Nanobody variants against a BrnT family toxin from Burkholderiales

The starting design was a 118-residue nanobody (VHH) that sat against a BrnT family toxin from Burkholderiales using all three CDRs and part of its framework. All structures and outcomes here came from computational modelling and scoring of the interface, with nothing measured by experiment.

Target sequence: MPIWDEPKRRENIRKHGYDFPGCERIFDGPVWVYEDKRVAYGELRLCAVGWFQGQVMHMTYTEREDDFQVISLREAEKYEVSKFFQEVPY

Starting nanobody: QVQLVESGGGLVQAGGSLRLSCAASGSIDSILFMGWYRQAPGKERELVAAIMIRDGDAYYADSVKGRFTISRDNAKNTVYLQMNSLKPEDTAVYYCAAFAEGASGFYWGQGTQVTVSS

In silico complex, binder last:
Amino acid sequence: MPIWDEPKRRENIRKHGYDFPGCERIFDGPVWVYEDKRVAYGELRLCAVGWFQGQVMHMTYTEREDDFQVISLREAEKYEVSKFFQEVPY
Amino acid sequence: QVQLVESGGGLVQAGGSLRLSCAASGSIDSILFMGWYRQAPGKERELVAAIMIRDGDAYYADSVKGRFTISRDNAKNTVYLQMNSLKPEDTAVYYCAAFAEGASGFYWGQGTQVTVSS
Repeated sequence: MPIWDEPKRRENIRKHGYDFPGCERIFDGPVWVYEDKRVAYGELRLCAVGWFQGQVMHMTYTEREDDFQVISLREAEKYEVSKFFQEVPY
Repeated sequence: QVQLVESGGGLVQAGGSLRLSCAASGSIDSILFMGWYRQAPGKERELVAAIMIRDGDAYYADSVKGRFTISRDNAKNTVYLQMNSLKPEDTAVYYCAAFAEGASGFYWGQGTQVTVSS
């Protein structure tokens, strides 16, 4: 189940135009997951590039026990879409 | 569900050209992208080109940029791969791929062989 900080959710809507509820559906289809190299000490951040709402989306998150914490959700940039097509397992 | 049928493969000399076609049928209204992957013997399947259905944006592997062009027939659910300036390293089985909204993975064609002789 996705969890989030409410200030982060409001910021994401303001900046990117996307809300967090339903974001877990990005994992229902082909997805490319990689480690965010800007990870703070002691905290592993991951990025998922996959399909959400008919578009290739980019989600930054961190794993919790049975949940994941969503940090940002936006449309993928062109270079990220290109990497998604190269990296997605078949 | 979606069915993909490739055609246009064959044997060609280096420097030559081929045009691949992939026709989609079935539940085609939900297709979000179509494209081409290839697999040479002993290698993993790799991207060649993809086209997003909604906006027509195309994506290419670096190894084929400037030589290959993906396009879509506006009246058909068919994509084409125009392959120019072919090299022996382009030798592979070429697979058409598609993704439809709600699917758990890609749909694949049976593949068409492209062989480029020196």

Numbering runs sequentially along each chain and follows no antibody scheme. The nanobody gathered around two aromatic residues of the target, W51 on a strand and F85 on a helix. Its F33 (CDR1) and M52 (CDR2) touched both. Binder L32 lay against target W51 and G54, and binder R54 against target Q55. Along the target's helix, binder Y59 covered K78, V81, S82 and F85, binder A50 met F85, and framework L47 met F85 and Q86. Framework Y37 hydrogen-bonded to the backbone of target F85.

In CDR3, F99 rested on target P30 and W51, and F106 on target P30 and V88. Framework R45 and W108 reached Y90 at the end of the target chain. Every mutation below was made in the nanobody, and each variant was compared with its parent, the best design up to that point.

1. F33Q+Y59N ranked far lower than the starting design. The model could not place this variant on the target with any confidence. In the parent, the CDR1 ring at 33 had lain on target W51 and F85, while the CDR2 ring at 59 had spanned the helix from K78 to F85. Polar amides are poor substitutes for broad aromatic surfaces, so lost hydrophobic packing was a plausible cause, though the pair did not show which mutation mattered more. The starting design stayed the parent.

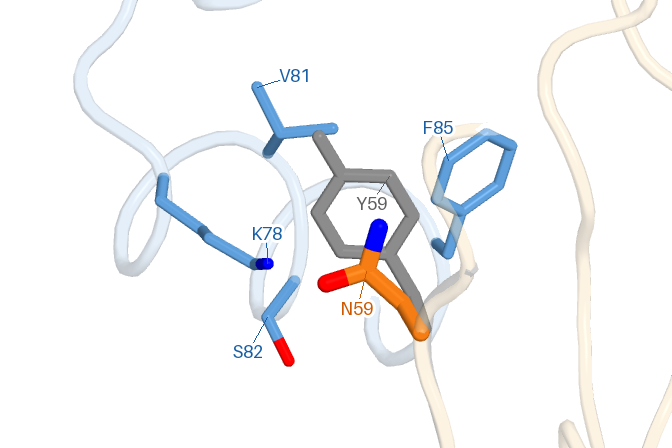
Y59N laid onto the parent's pose, with the old side chain in gray, the new one in orange and target K78, V81, S82 and F85 in blue. Here and below, any dashes link polar atoms that lie close in one sampled model; the text follows the consensus of the predictions, so the two can differ.

2. A58E+F106I ranked higher and became the new parent. Position 58 in CDR2 only grazed target K78, whether as alanine or glutamate, so the complementary charge did not show up as a salt bridge. In CDR3, isoleucine at 106 kept the contact with target P30 but gave up V88, and binder F99 picked up target G29. A smaller hydrophobic side chain may have let the loop settle more comfortably, but the gain could not be assigned to either mutation alone.

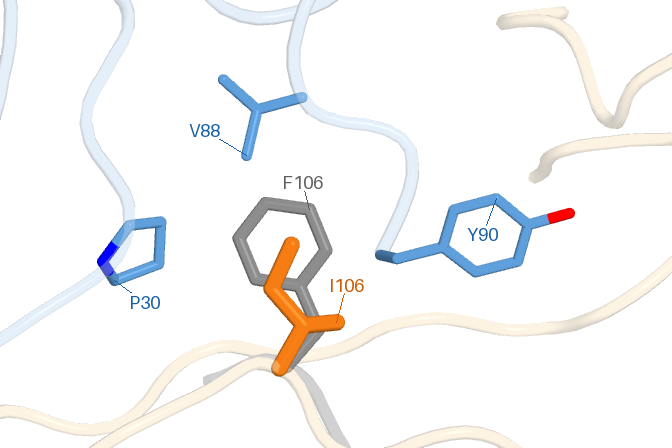
F106I shown with target P30, V88 and Y90.

3. E101I+I106R was expected to reduce affinity sharply. Binder E101 in CDR3 had only brushed target Q53 and G54, and isoleucine there found no stable contact. Arginine at 106 left target P30 and hydrogen-bonded to the backbone of F85 and V88, while binder F99 lost target G29 and W51. One reading was that a long, charged side chain disturbed a hydrophobic patch at a cost its hydrogen bonds could not repay, although E101I may have contributed. Neither mutation was kept.

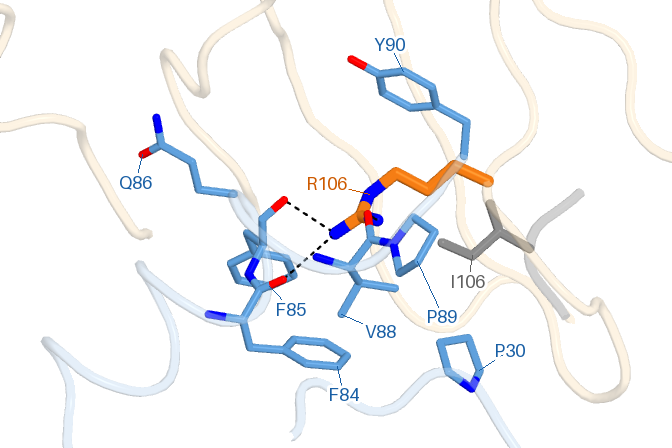
I106R shown with target P30, F84, F85, Q86, V88, P89 and Y90.

4. With I106L, predicted affinity was lower. Isoleucine had sat against target P30, whereas leucine sat against V88 instead. The two have the same size and similar hydrophobicity, so the difference probably came from shape. Isoleucine branches right next to the backbone, which may have suited the space beside the proline better. The parent kept I106.

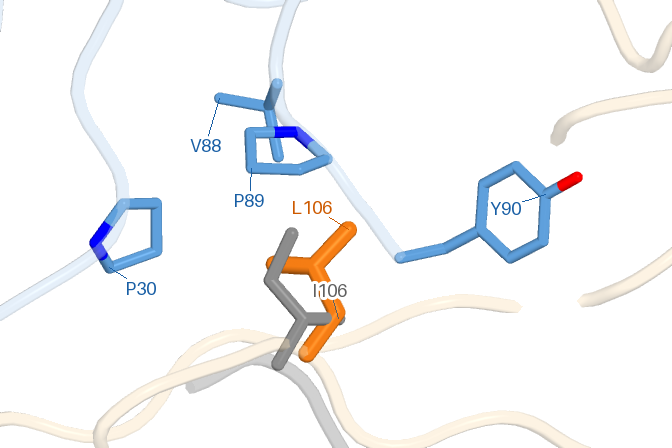
I106L shown with target P30, V88, P89 and Y90.

5. F33A was expected to enhance affinity, and it was carried forward. Even without a ring, this CDR1 position still touched target W51 and F85. The other changes were farther off: binder E44 gained a hydrogen bond and packing with target Y90, and the backbone of binder R45 also hydrogen-bonded to Y90. Meanwhile binder W108 lost Y90 and binder F99 lost target G29. This suggested that phenylalanine had been too bulky beside the target's two rings, and that removing it let the nanobody seat itself a little differently.

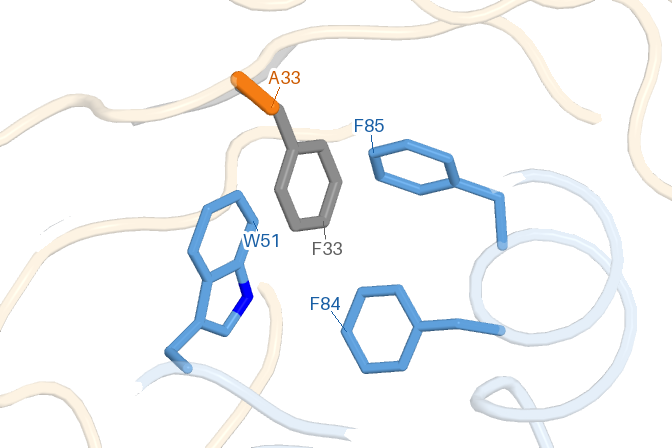
F33A shown with target W51, F84 and F85.

6. M52Y+I106Y ranked much lower, and no reliable pose emerged. In the parent, M52 in CDR2 had fitted against target W51, V56 and F85, and I106 in CDR3 against P30 and V88. Both mutations put a large, rigid ring with a polar hydroxyl where an aliphatic side chain had met nonpolar surface. Crowding at one or both sites was a reasonable guess, but without a trustworthy structure it could not be checked. The parent was unchanged.

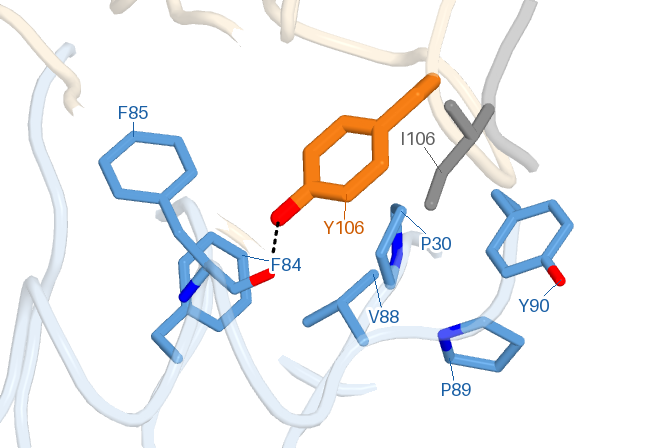
I106Y shown with target P30, F84, F85, V88, P89 and Y90.

7. E58W left predicted affinity about where it was. Glutamate had scarcely reached target K78, and the tryptophan variant hydrogen-bonded to that lysine through the backbone of residue 58, which needs no particular side chain. Binder E44 lost its hydrogen bond and packing with target Y90. Swapping an acid for a large aromatic with so little effect suggested that this side chain lay outside the important part of the interface. E58 stayed.

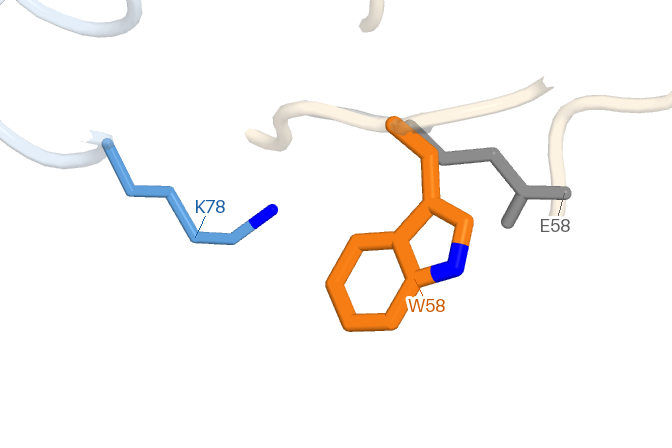
E58W shown with target K78.

8. A33M was expected to hurt. Methionine touched the same target residues as alanine, W51 and F85, but binder F99 lost its contact with F85 and binder E44 came away from target Y90. A new hydrogen bond from the backbone of binder E58 to target K78 did not make up the difference. As with the original phenylalanine, extra bulk at 33 seemed to get in the way of neighboring contacts, even from a flexible side chain. Alanine was retained.

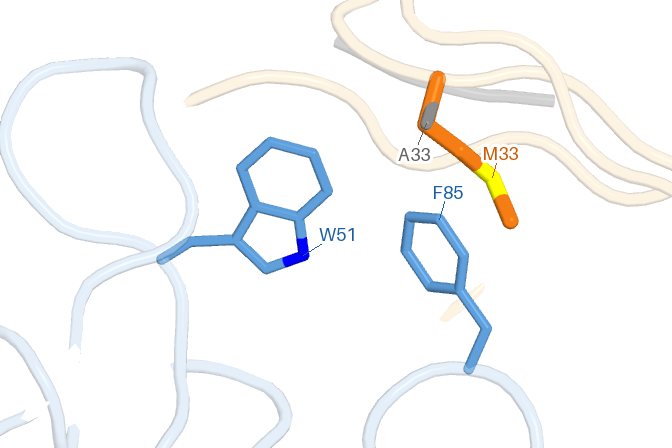
A33M shown with target W51 and F85.

9. For A50M+F99V, predicted affinity was far lower. Methionine at 50 in CDR2 met target F85, as alanine had. The conspicuous change was in CDR3, where F99 had by now been nestled among target P30, W51, F84, F85 and V88, and valine reached only W51. Binder I106 also lost target P30, and binder E44 lost Y90, although binder R45 gained packing there. The contacts pointed to an underfilled hydrophobic pocket around 99, though this pair alone could not prove it. The variant was dropped.

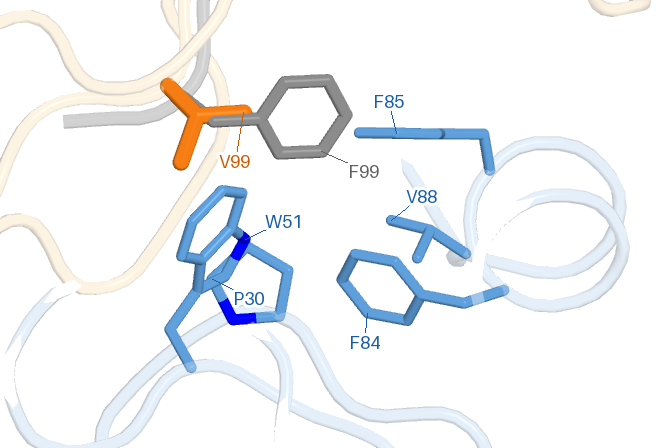
F99V shown with target P30, W51, F84, F85 and V88.

10. A50M+M52I ranked higher and took over as the parent. Both CDR2 residues lay against target F85, with isoleucine at 52 giving up the contacts that methionine had made with W51 and V56. A longer side chain at 50 and a shorter, branched one at 52 may have fitted around the F85 ring more snugly, but neither was tested alone. Because A50M was acceptable here, F99V became the likelier cause of the drop in variant 9.

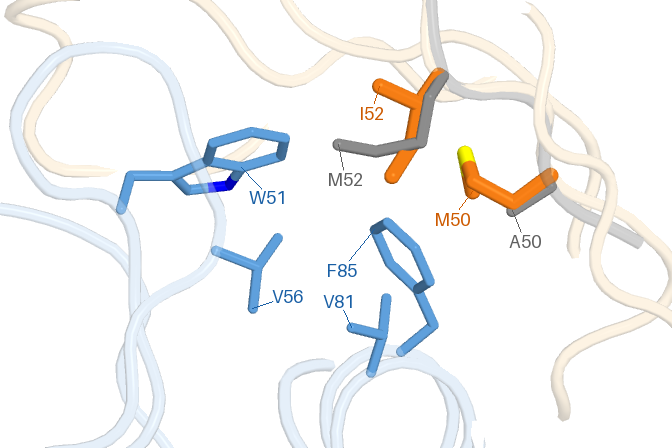
M52I and A50M shown with target W51, V56, V81 and F85.

11. A33L+F99D was expected to hurt badly. The model found no convincing way to dock it. Leucine added bulk where alanine had touched target W51 and F85, and aspartate put a negative charge where F99 had been surrounded by target P30, W51, F84, F85 and V88. Burying a carboxylate among nonpolar groups is costly because it sheds water without finding a partner. Either mutation could have done harm, and both were discarded.

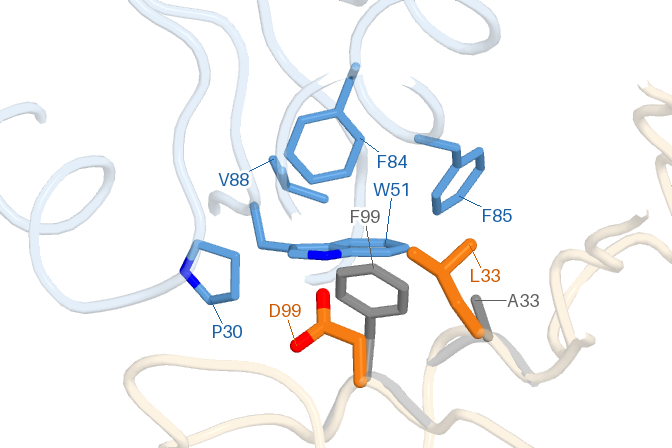
F99D and A33L laid onto the parent's pose, with target P30, W51, F84, F85 and V88.

12. R54H+G105T ranked about level with the parent. Binder R54 in CDR2 had leaned on target Q55, and histidine made a hydrogen bond to it instead. Position 105 in CDR3 had only a glancing contact with target P30, before and after. Both sites appeared to be on the rim, where a hydrogen bond often gains little because water can do the same job. The parent stayed as it was.

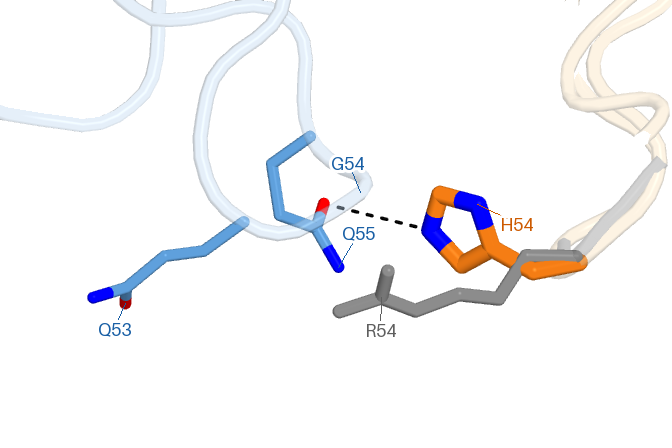
R54H shown with target Q53, G54 and Q55.

13. I52L made no appreciable difference to predicted affinity. Leucine rested on target F85 just as isoleucine had. The same swap had been unfavorable at 106, so this CDR2 site seemed less particular about branching, provided it held a medium-sized aliphatic residue. I52 was kept.

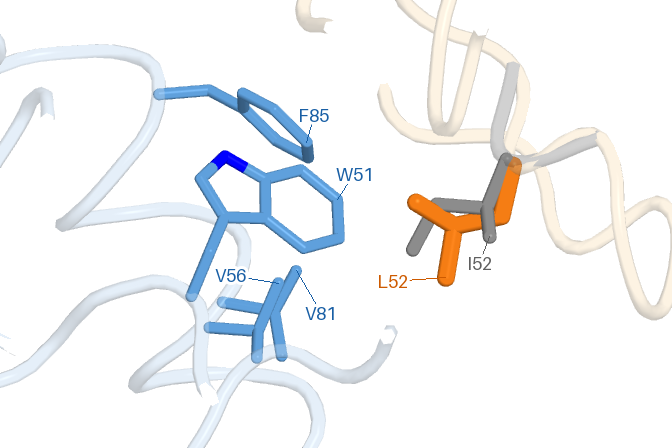
I52L shown with target W51, V56, V81 and F85.

14. A33F+I52M, which restored two starting residues, ranked far lower. Phenylalanine at 33 reached target V56 as well as W51 and F85, but methionine at 52 lost any steady hold on the target. Binder L32 lost target G54, binder Y37 lost P89, and binder Y59 lost S82. With M50 now present, the two larger side chains probably competed for space around target F85 and displaced their neighbors. The reversions were not adopted.

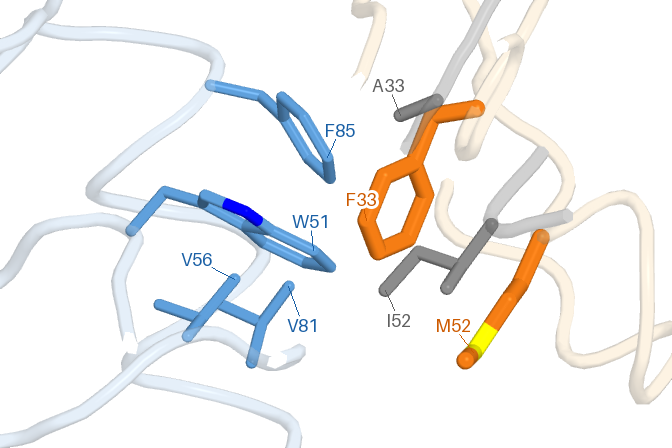
A33F and I52M shown with target W51, V56, V81 and F85.

15. L32D+S104K was expected to reduce affinity. Leucine in CDR1 had covered target W51 and G54, while aspartate kept only W51, and binder I52 gained a contact with that tryptophan. Lysine at 104 in CDR3 skimmed target D28, G29 and P30 as serine had, forming no salt bridge with D28. Placing a charge against the tryptophan seemed the more likely cost, though the mutations were not separated. The parent was retained.

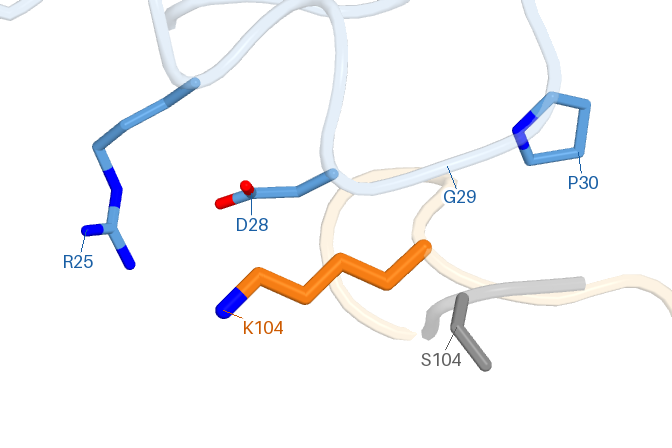
S104K shown with target R25, D28, G29 and P30.

16. With I52V+Y59F, predicted affinity was essentially unchanged. Valine still touched target F85, and phenylalanine at 59 covered the same helix residues as tyrosine: K78, V81, S82 and F85. This suggested that the ring at 59 did the packing and the hydroxyl was dispensable. Binder D57 gained a salt bridge with target K78, without any net benefit. The variant did not replace the parent.

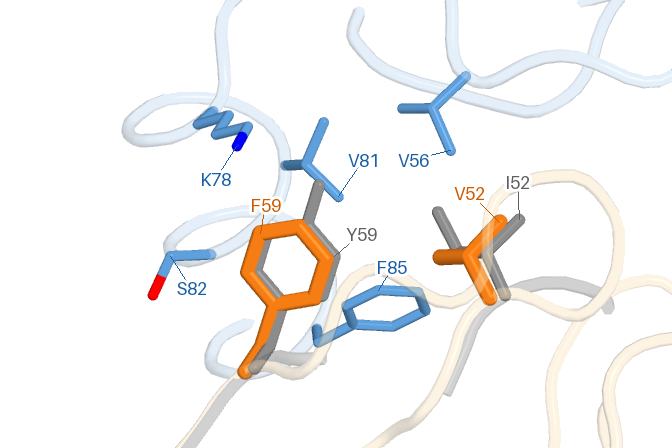
Y59F and I52V shown with target V56, K78, V81, S82 and F85.

17. F99S ranked far below the parent. Serine kept only target W51, giving up P30, F84, F85 and V88. As a single mutation, it showed directly how much the prediction depended on this CDR3 side chain. It also agreed with the valine and aspartate variants, since none of these smaller residues could be expected to fill the hollow between the target's loop, strand and helix. F99 stayed.

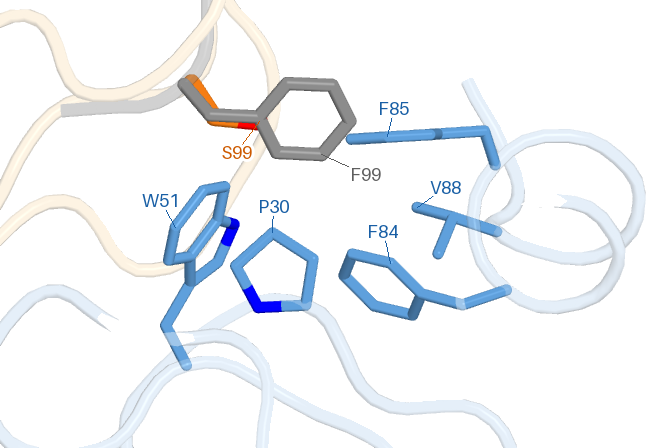
F99S shown with target P30, W51, F84, F85 and V88.

18. A33F+E58A was expected to lower affinity substantially. Phenylalanine spread over target W51, V56, F84 and F85, but binder I52 moved from F85 to W51, binder L32 lost target G54, and binder Y59 lost S82. Position 58 remained only loosely in touch with target K78. The losses echoed variant 14, which made the ring at 33 the likelier cause, although E58A was not tested separately. Neither mutation was carried forward.

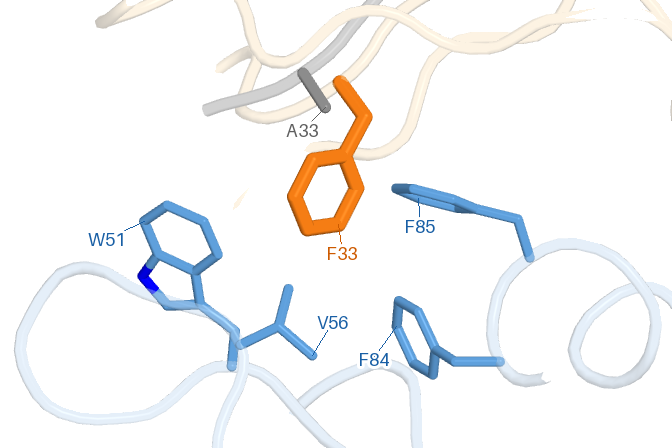
A33F shown with target W51, V56, F84 and F85.

The best design overall was variant 10, which carried F33A+A50M+M52I+A58E+F106I. It ranked far higher than the start, and its interface was predicted with confidence.

Final nanobody: QVQLVESGGGLVQAGGSLRLSCAASGSIDSILAMGWYRQAPGKERELVAMIIIRDGDEYYADSVKGRFTISRDNAKNTVYLQMNSLKPEDTAVYYCAAFAEGASGIYWGQGTQVTVSS

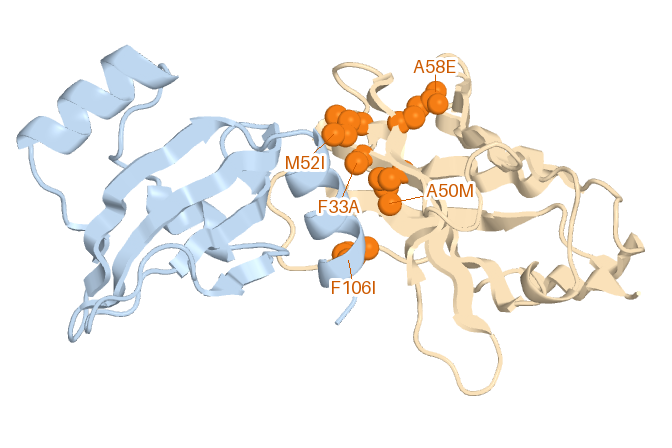
The whole final complex, with the target in pale blue, the nanobody in pale orange and the side chains that differ from the start as orange spheres.

Taken together, the predictions favored a close hydrophobic fit around target W51 and F85. The clearest need was the large aromatic F99 of the binder, filling the pocket lined by those two residues and target P30, F84 and V88. Binder position 33 did best with a small alanine, and position 106 with isoleucine against target P30 and V88. Target F85 was well served by binder M50 together with a compact aliphatic residue at 52, where isoleucine, leucine and valine all appeared acceptable.

Around that core, the favored designs kept a hydrophobic L32 on target W51 and an aromatic ring at binder position 59 along the helix. Framework Y37 and L47 held the region of target F85 and Q86, though neither was varied. Binder positions 54, 58 and 105 looked tolerant, and extra polar contacts to target Q55 or K78 brought no clear gain. The predictions argued against bulk at 33, a smaller side chain at 99 and leucine at 106. On the weaker evidence of paired mutations, they also disfavored charges at 32 or 106, asparagine at 59, and tyrosines at 52 and 106.